The target was a bacterial STAS/SEC14 domain-containing protein.

Target sequence: MSALQIFDREQITMWYYPDKKIIHHQIHKYTHGQVYRDAFMTGLEVMKKHGACKWLSDDRKNPVVAPEDRKWSLEVWHPLVVKAGWKYWAIVQPDRTIAKTRMERIAEMAALSGLTIQIFDNVDDAMAWLEQQ

Starting minibinder sequence: RRRRRRRHSSSFDDDDDEAFREFDRLFDKAERFLRNRGGKNNVTVVRVVFRLYHYFQQLAYQEDDDEDE

This is the structural model for those sequences.
Amino acid sequence: MSALQIFDREQITMWYYPDKKIIHHQIHKYTHGQVYRDAFMTGLEVMKKHGACKWLSDDRKNPVVAPEDRKWSLEVWHPLVVKAGWKYWAIVQPDRTIAKTRMERIAEMAALSGLTIQIFDNVDDAMAWLEQQ
Amino acid sequence: RRRRRRRHSSSFDDDDDEAFREFDRLFDKAERFLRNRGGKNNVTVVRVVFRLYHYFQQLAYQEDDDEDE
Repeated sequence: MSALQIFDREQITMWYYPDKKIIHHQIHKYTHGQVYRDAFMTGLEVMKKHGACKWLSDDRKNPVVAPEDRKWSLEVWHPLVVKAGWKYWAIVQPDRTIAKTRMERIAEMAALSGLTIQIFDNVDDAMAWLEQQ
Repeated sequence: RRRRRRRHSSSFDDDDDEAFREFDRLFDKAERFLRNRGGKNNVTVVRVVFRLYHYFQQLAYQEDDDEDE
């Protein structure tokens, strides 16, 4: 079963993998404003519809999030995604030893809420990990 | 105290990246904040995690762009 493309703009593409129940997004370039919010709400709605709890983030091209979108996420998206039952977050990022150590500390903190975070340097390993959860 | 650099082995295996030291300090403060609240609210934890994540990603992204010459 192949991926379903559930959101596609020049800045960001998002897929849902029905057999795996995984939401996967890839940033292509700086994403902000309505496009950012629509993409993340679309993924959340798919997560709720199917009882999915696994999300793969690939922000390598541009991980920057605008201040207004961070505020929107804090006030709107975070409460909703927690209520939806999000459990596993695979993050694809460039391999940097110092950065990886600090991301691991963040992952330990997230476990207090029942959210398990794992960091990868490629999508295939991230996908394989999520499939095992 | 002094602004002395480490005299340990490595002259360039240092962590003079002030921005990442600032992150570590903010992380410790956030961890203490969550511990001191007593009750755990999953939304609050996730919000703190995402604030640290975005701050850290911004730092890491800028450091790659700002590699000297």

All structures and effects on binding described here came from computation, and none from experiment.

The F27D mutation, in the binder's first helix, gave a large predicted loss. F27 had lain against R105, I106 and M109 on a target helix, and the mutant could not be placed reliably on the target. A short, charged side chain was probably a poor cover for this largely greasy patch, even with an arginine nearby. The starting sequence remained the working design.

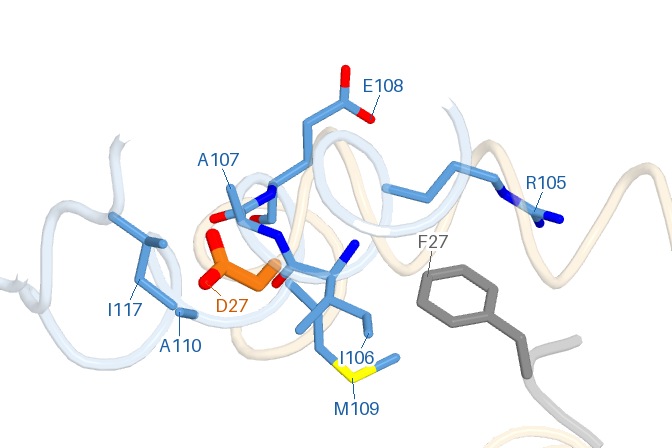
F27D laid onto the earlier design's pose near target R105, I106 and M109, with the old side chain in gray, the new one in orange and target residues in blue. Only one of the repeated predictions is pictured each time, with dashes for its possible hydrogen bonds; some don't hold up in repeat predictions, and the text doesn't count them.

F56Y, in the binder's second helix, was predicted to improve binding and entered the working design. Tyrosine met the same target residues as phenylalanine had: A99, R102 and M103. It preserved the aromatic ring and added a hydroxyl that may have suited the polar groups nearby, although the contacts alone did not account for the gain.

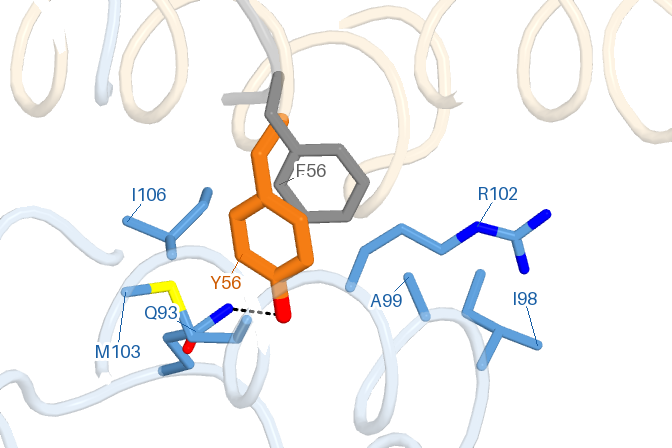
F56Y with target A99, R102 and M103.

For L34I, in the first helix, the predicted effect was strongly negative, and the mutation was dropped. Either side chain reached target M109, but binder V43, V45 and R47 lost their packing with target V82, L112 and H78, respectively. Isoleucine branches closer to the backbone than leucine and may have shifted how the binder's helices sat together.

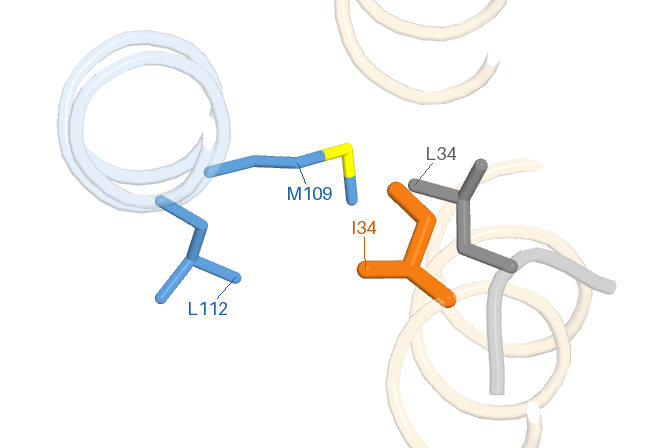
L34I beside target M109 and L112.

The R47Y mutant was less likely to bind, by the model, and was set aside. From the second helix, R47 had rested against target L74 and H78 and hydrogen-bonded to the L74 backbone. Tyrosine retained only the packing with L74. Some contacts formed elsewhere and others lapsed, but the local change suggested that arginine's flexible stem and hydrogen-bonding tip fitted this site better than a rigid ring.

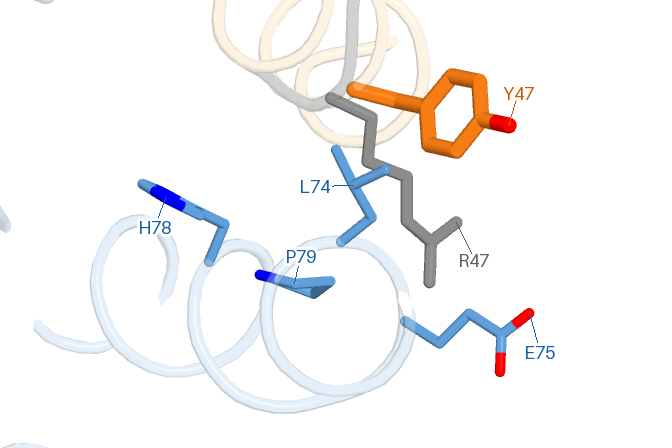
R47Y with target L74 and H78.

N42H, near the start of the second helix, was predicted to impair binding and was not kept. Like asparagine, histidine touched target S113, and it added a hydrogen bond to that residue's backbone, while binder L34 gained contact with target L112. These additions left the loss unexplained.

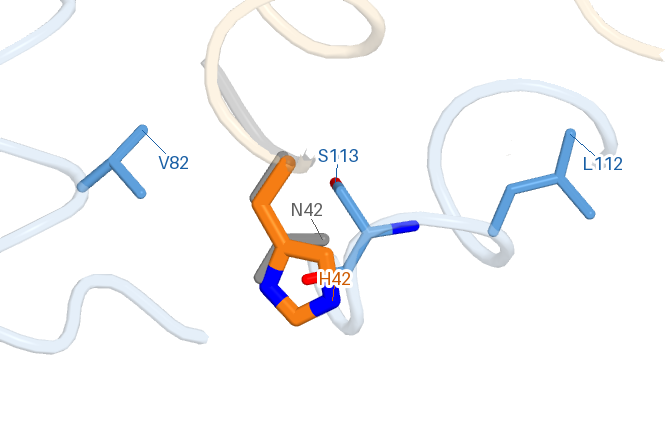
N42H next to target L112 and S113.

A predicted loss followed F20V in the first helix, so phenylalanine stayed. Its ring had leaned on target R102, whereas valine only grazed R102 and I98. Farther away, binder V46 and R47 lost contact with target H78, and R47 lost its hydrogen bond to the target L74 backbone. Valine was probably too short to replace a broad ring against the arginine side chain.

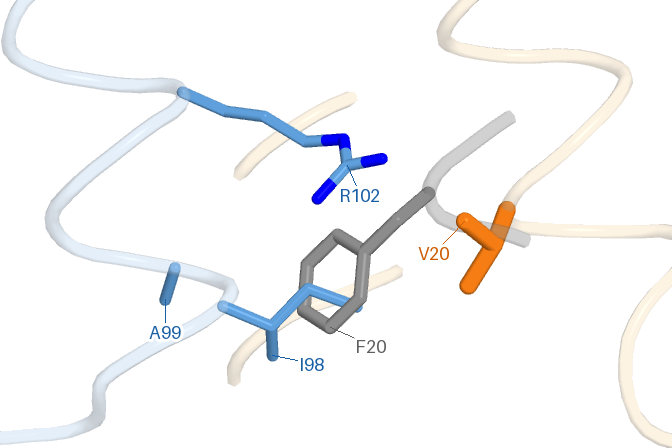
F20V with target I98 and R102.

By the model, V45L in the second helix made binding much less likely, and it was discarded. Leucine kept valine's contacts with target L112 and S113 and also reached M109. However, binder V43 parted from target V82, and binder R47 no longer lay against target L74. The extra bulk may have wedged this end of the helix away from its other partners.

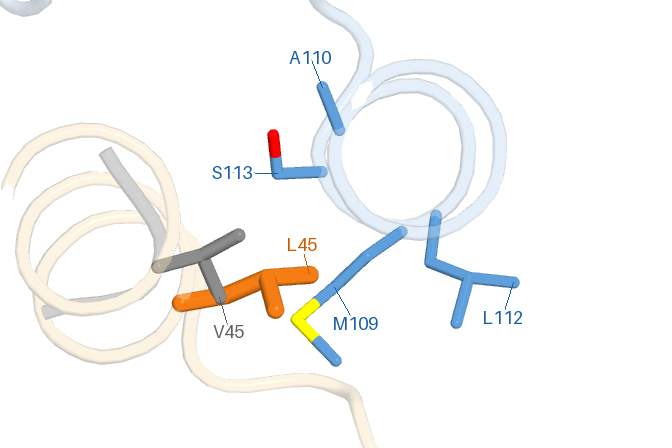
V45L among target M109, L112 and S113.

The predicted effect of A60N, at the end of the second helix, was positive. Alanine had used its own backbone to hydrogen-bond with target R96, whereas asparagine formed a hydrogen bond to the backbone of target I98. A short amide side chain can satisfy exposed backbone groups in a loop, which plausibly accounted for the gain. The working design now carried F56Y+A60N.

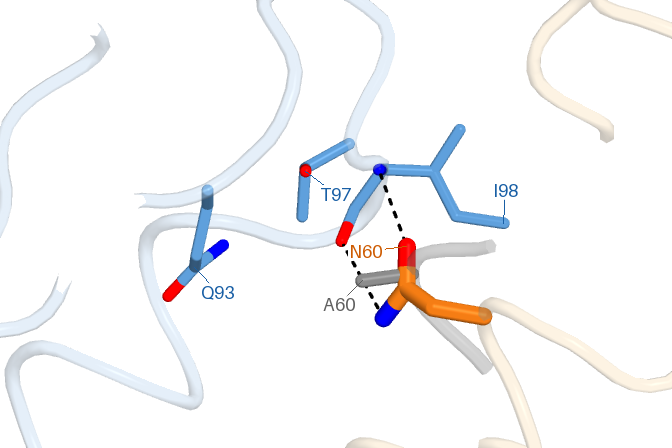
A60N beside target T97 and I98.

H54F, in the second helix, brought a large predicted loss and was not adopted. Histidine had contacted target V65 and R70, and phenylalanine extended this to S73, L74 and H78. Meanwhile, binder R47 lost both its packing and its hydrogen bond with target L74, and binder V43 lost contact with target V82. The larger, nonpolar ring may have claimed space at the expense of more useful interactions.

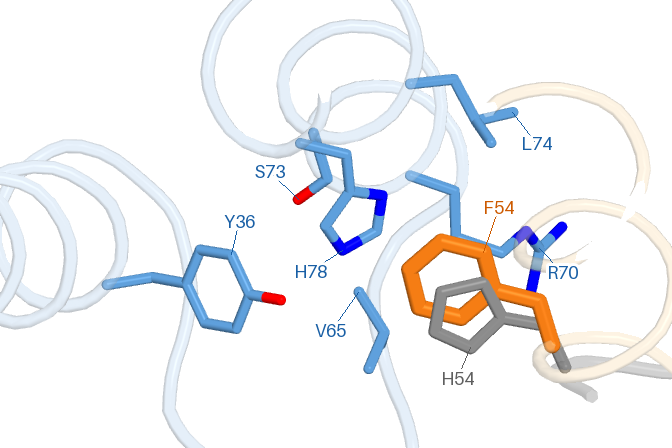
H54F with target V65, R70, S73, L74 and H78.

L34I, now made on the F56Y+A60N background, was predicted to impair binding, though less severely than before. Position 34 still touched target M109, binder E31 and V45 gained contact with that methionine, and binder R47 reached target P79. The contacts did not explain the loss, but leucine had been preferred on both backgrounds and was retained.

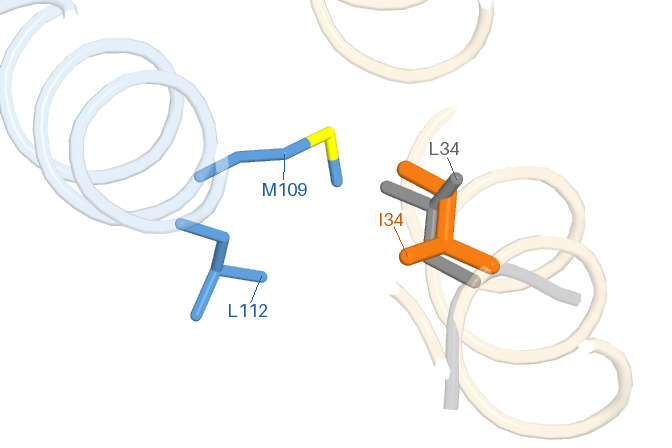
L34I on the F56Y+A60N background, near target M109 and L112.

The Q57R mutant, altered in the second helix, was far less likely to bind, by the model, and went no further. Glutamine had sat against P63 in a target loop. Arginine kept that contact, hydrogen-bonded to the P63 backbone and made a salt bridge with target D59. However, binder R47 lost its hold on target L74, and binder V46 left target H78. Accommodating the long, charged side chain may have disturbed the rest of the helix more than the new bonds could repay.

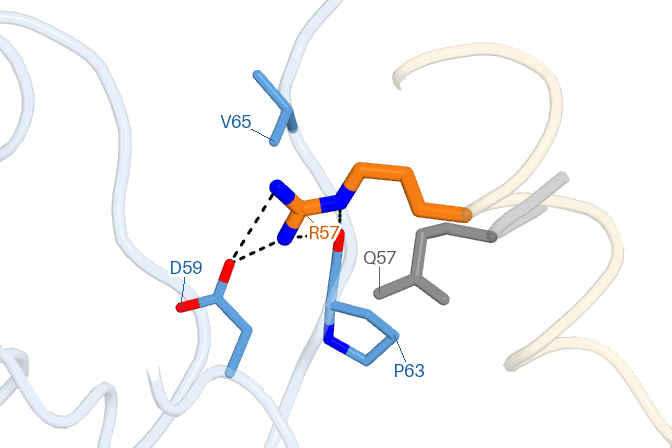
Q57R with target D59 and P63.

V46S had a strongly negative predicted effect and was rejected. In the second helix, valine had nestled against target H78 and V82, while serine made only glancing contact with V82 and S113. The neighboring binder residues V43 and R47 also lost packing along the same target helix. A small, polar side chain probably left this hydrophobic site underfilled.

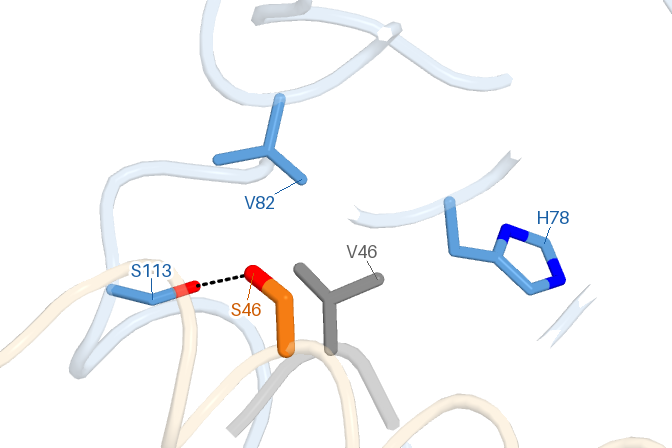
V46S near target H78, V82 and S113.

V49A, a turn farther along that binder helix, was predicted to impair binding severely, leaving the working design unchanged. Valine had fitted against target M109 and A110, and with alanine no dependable binding arrangement emerged. Although alanine favors helices, the loss of valine's methyl groups probably opened a gap within the interface.

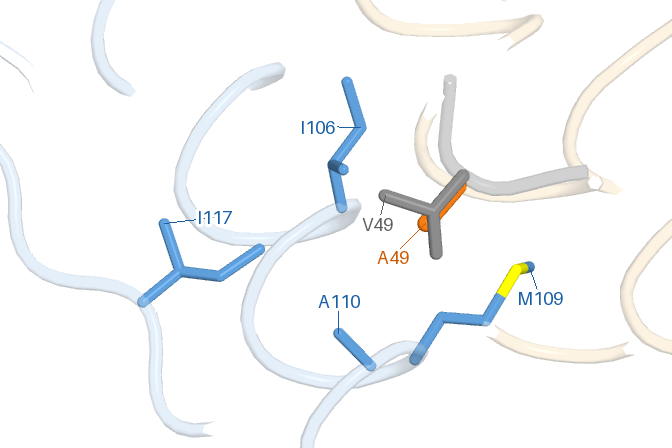
V49A with target M109 and A110.

The F27I mutation left predicted binding essentially unchanged and was not carried forward. Phenylalanine had covered target R105, I106 and M109, whereas isoleucine met R102 and R105. Binder A30 and E31 picked up contact with target M109, and binder L34 with target L112, although binder Y56 lost contact with target I106. Taken with F27D, this suggested that the position needed hydrophobic character but not necessarily a ring.

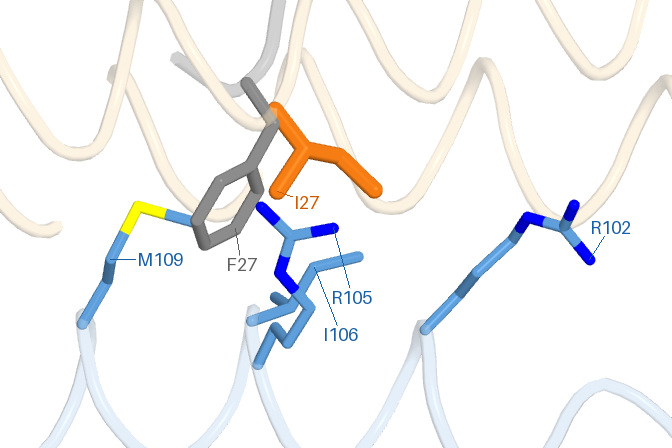
F27I with target R102, R105, I106 and M109.

A large predicted loss came with F50L, midway along the second helix, and phenylalanine was kept. Its ring had sat among target H78, W86 and W89, and leucine no longer reached W86. Binder V46 and H54 also lost contact with target H78 and V65, respectively. This aromatic pocket appeared to need the size and flat face of a ring, which leucine could not supply.

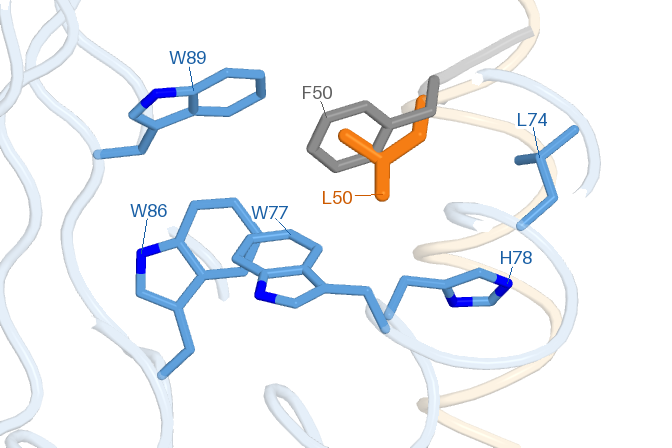
F50L among target H78, W86 and W89.

For Y56R, the predicted effect was strongly negative, and the mutation was abandoned. In the working design, Y56 lay against target T97, A99, R102, M103 and I106 and hydrogen-bonded to the I98 backbone. The mutant's position on the target was uncertain. Arginine removed the ring shared by phenylalanine and tyrosine and would have brought a positive charge close to target R102, either of which could have contributed.

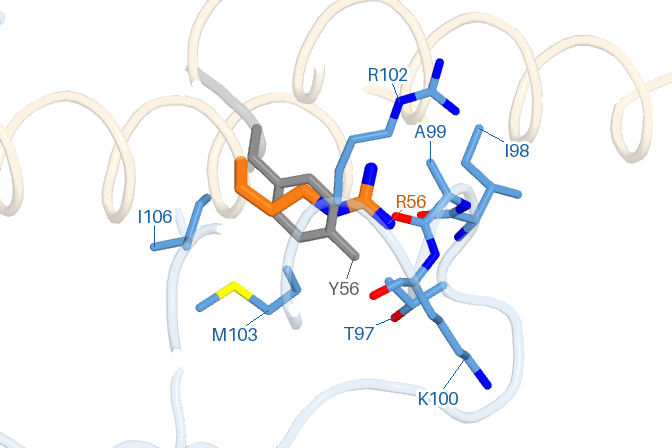
Y56R laid onto the earlier design's pose near target I98, A99, R102, M103 and I106.

L52Y, in the second helix, made binding far less likely, by the model, and was not retained. Leucine had fitted against target I106 and M109, and the tyrosine mutant yielded no trustworthy complex. The longer, rigid side chain and its hydroxyl probably could not be housed in this close hydrophobic space.

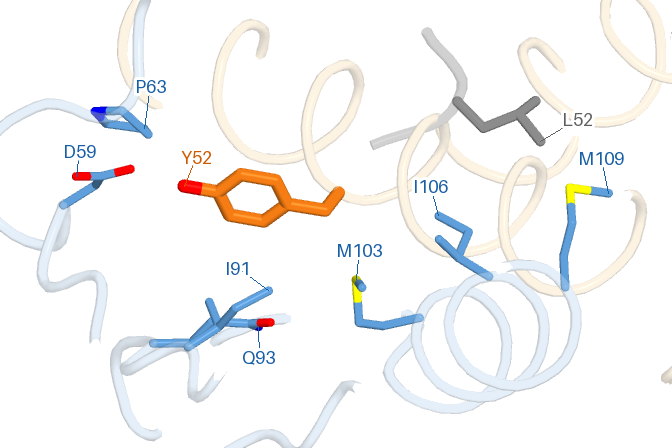
L52Y laid onto the earlier design's pose near target M103, I106 and M109.

The best design overall was F56Y+A60N, which showed a large predicted gain over the starting design and a confidently modelled interface.

Final minibinder sequence: RRRRRRRHSSSFDDDDDEAFREFDRLFDKAERFLRNRGGKNNVTVVRVVFRLYHYYQQLNYQEDDDEDE

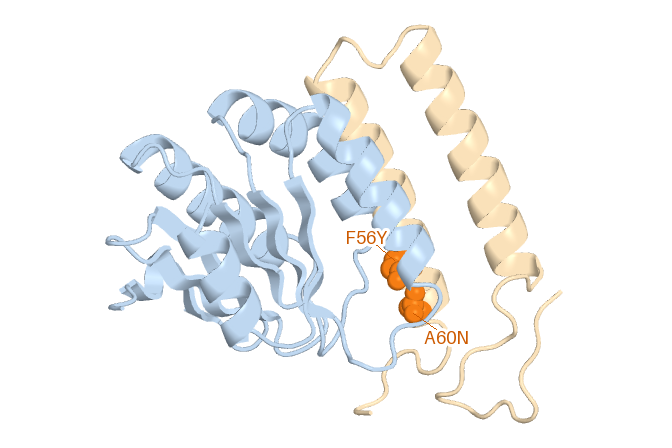
The whole final complex, with the target in pale blue, the binder in pale orange and the side chains changed by F56Y+A60N as orange spheres.

Overall, the predictions favored a closely fitted hydrophobic face on the binder's second helix. It had valines at 45, 46 and 49 and leucine at 52, set against the target helices bearing H78 and V82 and I106 through S113, and an aromatic ring at 50 for target W86 and W89. Binder Y53 and Y61 also lined the interface but were not varied. On the first helix, the model preferred phenylalanine to valine at 20 beside target R102, a hydrophobic residue at 27, and leucine to isoleucine at 34.

Both predicted gains came beside the target loop around I98, from binder Y56 and N60, whose neutral polar groups hydrogen-bonded to its backbone in the final model. Elsewhere, the predictions favored keeping binder N42, R47, H54 and Q57. They argued against aspartate at 27, arginine at 56 or 57, smaller side chains at 20, 46, 49 or 50, and bulkier ones at 45, 52 or 54. Extra local contacts were a poor guide to predicted binding, particularly when they came at the cost of the binder's hold on the target helix from L74 to V82.